Mutations in a minibinder against an alphaproteobacterial response regulator

Target, a response regulator from Alphaproteobacteria (possibly a single domain of it): MTSEETRAEAPGGADCVLVAEGEVLIRMVIAQYLRDCGYKVIEAATTDEAVAVLEHPDFSVQVVLSDAEMRGRLDGFGFAQWVRQHKPGLPVILVGSPVRAAEAAADLCDDGPMVEKPYEPQIVVDRIRRLLAARPRPK

Starting binder, 94 residues: SEEREVVQEYMGEFEEKAADLLEEVAEDPDMTLEEAREILEEIAEEILEEFEEEIEELFDEEEAEEAIQLFEQVMKIMFAMWERRFRRVIEANQ

The site was a mostly helical surface of the target, with a hydrophobic stretch flanked by acidic residues. From binder helix 1, R4, V7, Q8 and M11 lay against target L25, and R4 formed a salt bridge with target E23. Along binder helix 3, L70, Q73, I77, M78 and M81 covered a patch that included target I26, V29, I30, Y33, P98 and A102. Further along, binder R84 and R85 paired with target D110 and D36, respectively.

Nothing was measured in a laboratory; all structures and effects were computed predictions. Each variant was made from the baseline, the best binder up to that point, and compared with it.

With V74→E, predicted affinity fell sharply. The valine, in helix 3, had lightly touched target L25, I26 and V29, and the variant could not be placed on the target with confidence. A carboxylate facing these nonpolar residues would probably lose water without gaining a partner.

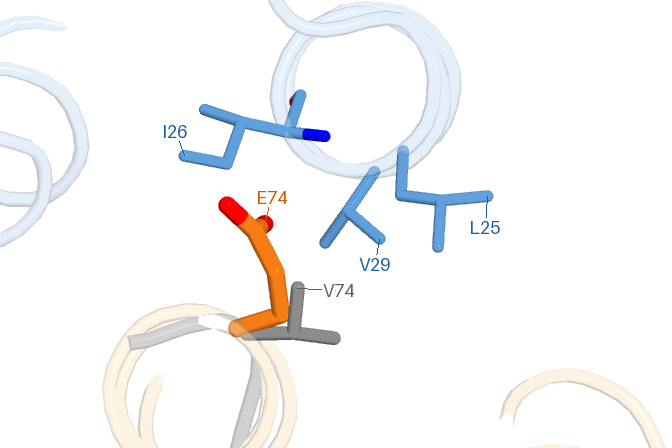
V74→E overlaid on the baseline pose near target L25, I26 and V29, with the old side chain gray, the new one orange and target residues blue. Dashes in these pictures mark polar contacts in a single prediction; a bond that most other predictions lack is treated as absent in the text.

R84→V was predicted to weaken binding. The arginine had rested on target Y33 while pairing with D110, whereas valine only grazed target Y33 and A106. The binder shifted, bringing its K76 against target V99 and its R88 into a hydrogen bond with the backbone of target C109, but these gains apparently did not replace the salt bridge.

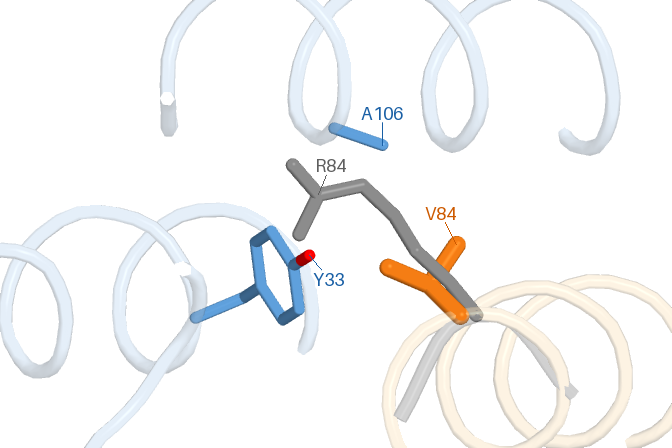
R84→V in the variant's pose, with target Y33 and A106.

The modelled interface deteriorated greatly with R4→H/R84→F. The pose shifted and both arginine salt bridges were lost, leaving H4 in faint contact with target E23 and L25, and F84 with target Y33. The contribution of each mutation could not be separated.

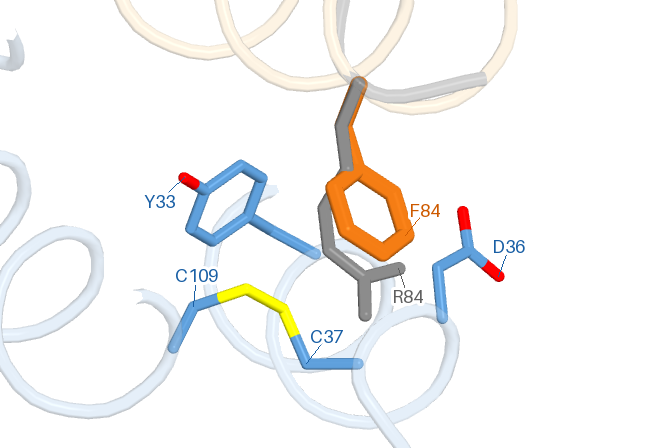
R84→F in the variant's pose, with target Y33, D36, C37 and C109.

V74→K/R84→H was predicted to bind far more weakly. No reliable pose emerged. The variant put a charge beside the target's hydrophobic patch and removed the arginine that had paired with target D110, and either change could have been costly.

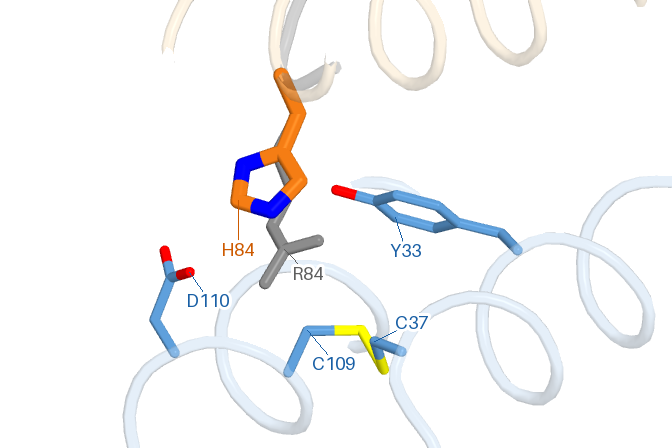
R84→H overlaid on the baseline pose, with target Y33, C37, C109 and D110.

I77→F lowered predicted affinity. This helix 3 isoleucine had sat among target V29, I30, P98 and A102. Phenylalanine kept three of those partners and reached target Y33 and A105, but left P98. Although hydrophobic, the flat, rigid ring may have fitted this space less well than a branched chain.

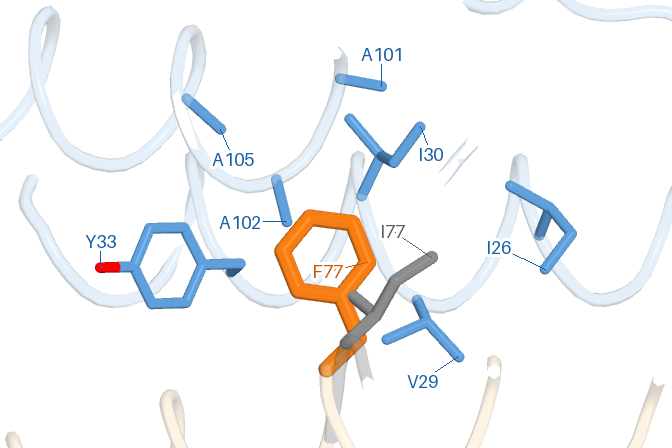
I77→F with target residues including V29, I30, Y33, A102 and A105.

Q73→V improved the modelled interface. Glutamine had contacted target P98, and valine engaged both P98 and I26, plausibly extending the nonpolar surface of helix 3. Binder R85 also gained packing against target D36. This variant became the baseline.

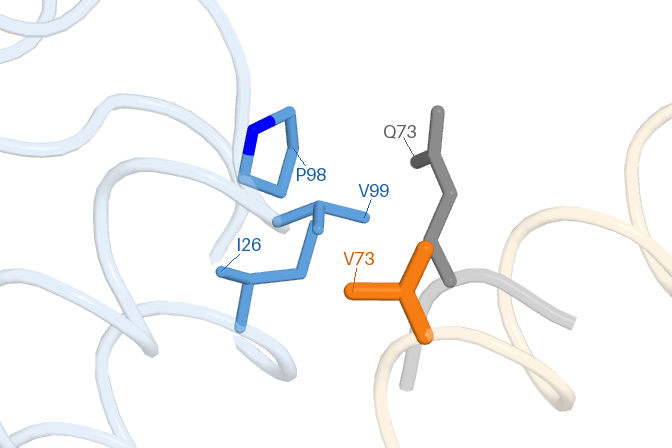
Q73→V with target I26, P98 and V99.

For R84→H, predicted affinity dropped steeply. The arginine had lain against target Y33 and C109 and formed a salt bridge with D110. Histidine still touched D110 and hydrogen-bonded to it, but lost the other partners. Packing of binder V74 on target L25, and of binder R85 on target D36, also disappeared. A hydrogen bond from a shorter, largely neutral side chain seemed a poor substitute for arginine's reach and charge.

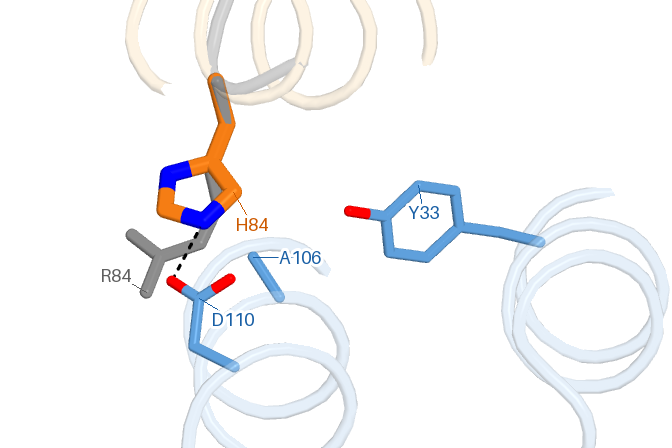
R84→H in the variant's pose, with target Y33, A106 and D110.

R4→L/R84→I was predicted to weaken binding severely. Neither aliphatic replacement could form the arginines' salt bridges to target E23 and D110, and the variant's placement was too uncertain for new contacts to be assigned.

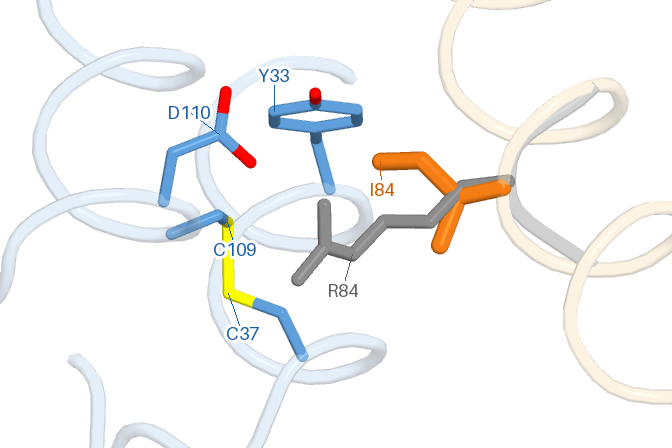
R84→I overlaid on the baseline pose, with target Y33, C37, C109 and D110.

With M81→L, the binder was predicted to bind more tightly. Methionine had extended toward target Q32, Y33 and D36, while leucine settled against Y33 and A102. In the shifted pose, binder I77 gained target I26 and P98, and binder R84 moved from target Y33 to A106. Binder L70 and V74 lost their packing on target I26 and L25, respectively. The compact leucine may have seated helix 3 better on the nonpolar surface around target A102. The mutation joined Q73→V in the baseline.

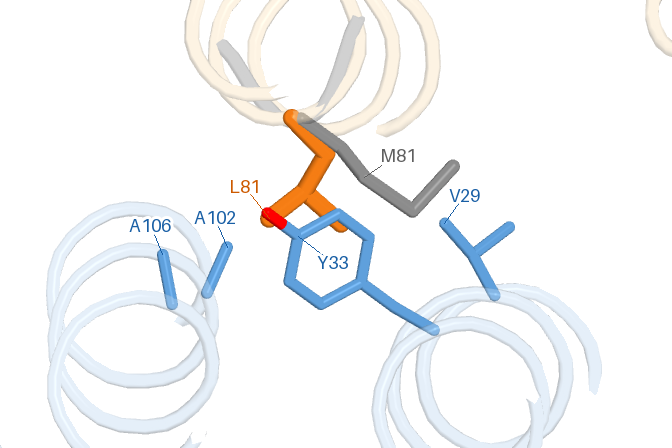
M81→L in the variant's pose, with target V29, Y33, A102 and A106.

V74→Y/R88→L produced a large fall in predicted affinity. The valine had only brushed target L25 and I26, and tyrosine packed against V29. Binder R88, late in helix 3, had paired with target D110 in this baseline, whereas leucine only skimmed target V124. As the binder moved, its M11 left target L25 and its R85 lost the salt bridge to target D36. The added bulk, the lost charge or both may have displaced it.

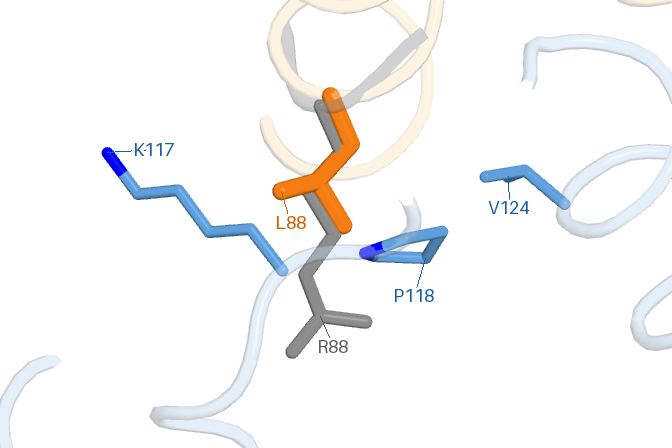
R88→L in the variant's pose, with target K117, P118 and V124.

The modelled interface deteriorated with R85→A. Arginine had rested on target Y33 and paired with D36, while alanine made only slight contact with target Y119. The binder slid, placing its W82 on target I128 and its R88 on target Y119. This suggested that R85 helped hold helix 3 in register.

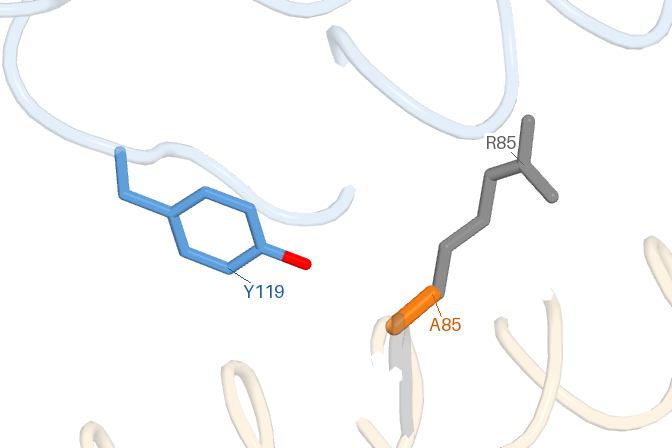
R85→A in the variant's pose, with target Y119.

R4→I/R87→N left predicted affinity about the same. Isoleucine kept the contact with target L25 but gave up the salt bridge to target E23, and position 87 in helix 3 had no persistent target contact before or after. That salt bridge therefore appeared dispensable here, pointing to position 84 as the likelier cause of the earlier losses involving R4. The baseline was retained.

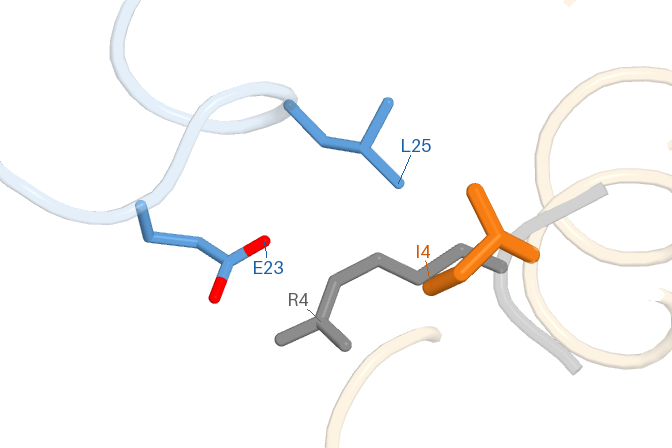
R4→I with target E23 and L25.

M31→Y had no appreciable effect on the modelled interface. Neither residue at this binder loop position made lasting contact with the target, and the mutation was not kept.

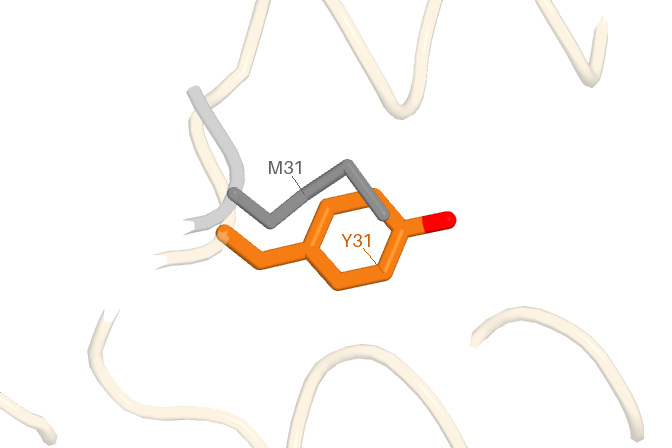
M31→Y, with no target residue near enough to be drawn.

V73→Q/A80→G was predicted to strengthen binding. The restored glutamine contacted target I26 and P98, as valine had, so valine was not needed for those contacts in this setting. Position 80, also in helix 3, had no stable target contact as either alanine or glycine. The pose shifted, but the contacts did not explain the gain, and neither mutation could be credited alone. Both entered the baseline, alongside M81→L.

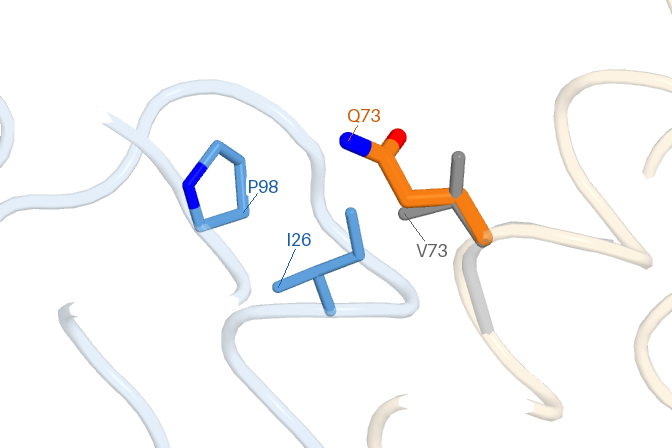
V73→Q in the variant's pose, with target I26 and P98.

R84→W greatly reduced predicted affinity. In this baseline the arginine lay on target A106 and formed salt bridges with both D107 and D110. Tryptophan retained only A106, and the binder adopted a different pose. Its bulk apparently could not make up for the missing positive charge between two aspartates.

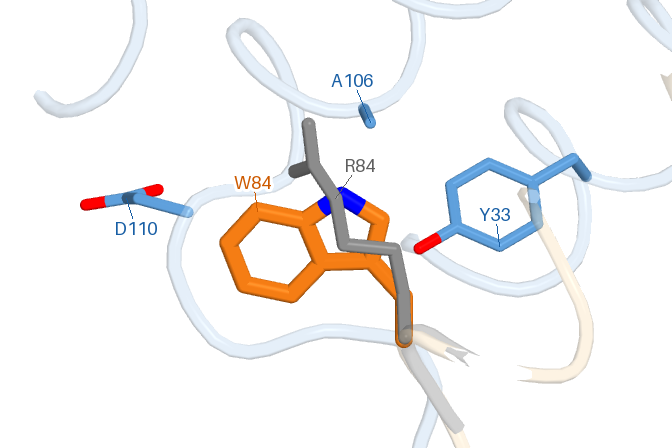
R84→W in the variant's pose, with target Y33, A106 and D110.

With E50→D, predicted affinity was essentially unchanged. The pose shifted, but this helix 2 position had no consistent target contact with either acidic residue. The baseline stayed as it was.

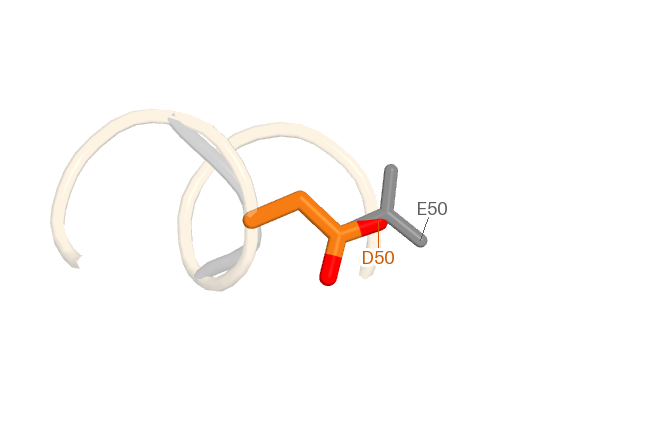
E50→D in the variant's pose, with no target residue near enough to be drawn.

R84→H/R88→K was predicted to bind much more weakly. Histidine stayed on target A106, but a hydrogen bond to D110 replaced the salt bridges to D107 and D110. Binder R88 had been only marginally in contact with target C37, C109 and D110, and in the shifted pose lysine formed a salt bridge with D110. Given the earlier result for R84→H alone, a charge at position 88 probably could not stand in for the one at 84.

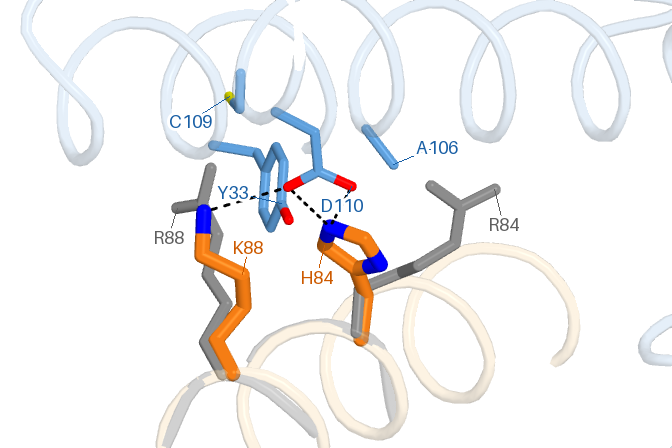
R84→H/R88→K in the variant's pose, with target Y33, A106, C109 and D110.

The best design overall came from the V73→Q/A80→G variant. Because position 73 had returned to glutamine, it differed from the start only by A80→G/M81→L. Its modelled interface was much better than the starting one and was predicted with confidence.

Best binder: SEEREVVQEYMGEFEEKAADLLEEVAEDPDMTLEEAREILEEIAEEILEEFEEEIEELFDEEEAEEAIQLFEQVMKIMFGLWERRFRRVIEANQ

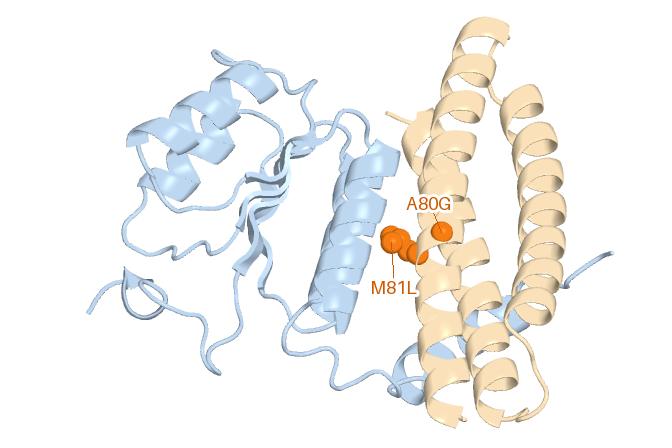
The whole final complex, with the target pale blue, the binder pale orange and the side chains that differ from the start as orange spheres.

For this target, the predictions favored a helix with moderately sized aliphatic side chains on the hydrophobic patch and arginines at its acidic edge. In the best design, binder I77 lay against target I26, P98, V99 and A102, binder M78 against target V29, and binder L81 against target Y33 and A102. Isoleucine was preferred to phenylalanine at 77, and leucine to methionine at 81. Position 74 appeared to need a small nonpolar residue, although only glutamate was tested alone. Position 73 could reach target I26 and P98 as valine or glutamine, and glycine at 80 was favored only as tested, together with the return to glutamine.

The clearest predicted preference was for arginine at binder position 84, facing target D107 and D110, since every variant that replaced it fared worse. Binder R85, on target Y33 and D36, was also favored over alanine. Binder helix 1 covered target L25 through R4, V7, Q8 and M11, with the charge at position 4 apparently optional. The best model also paired binder D20 with target R137 and placed binder K76 on target V99 and binder L70 on target E23, though none of these positions was mutated. The predictions argued against charge or bulk at binder position 74, phenylalanine at 77, and loss of the arginine at 84 or 85, while the changes at 31 and 50, away from the target, offered no gain.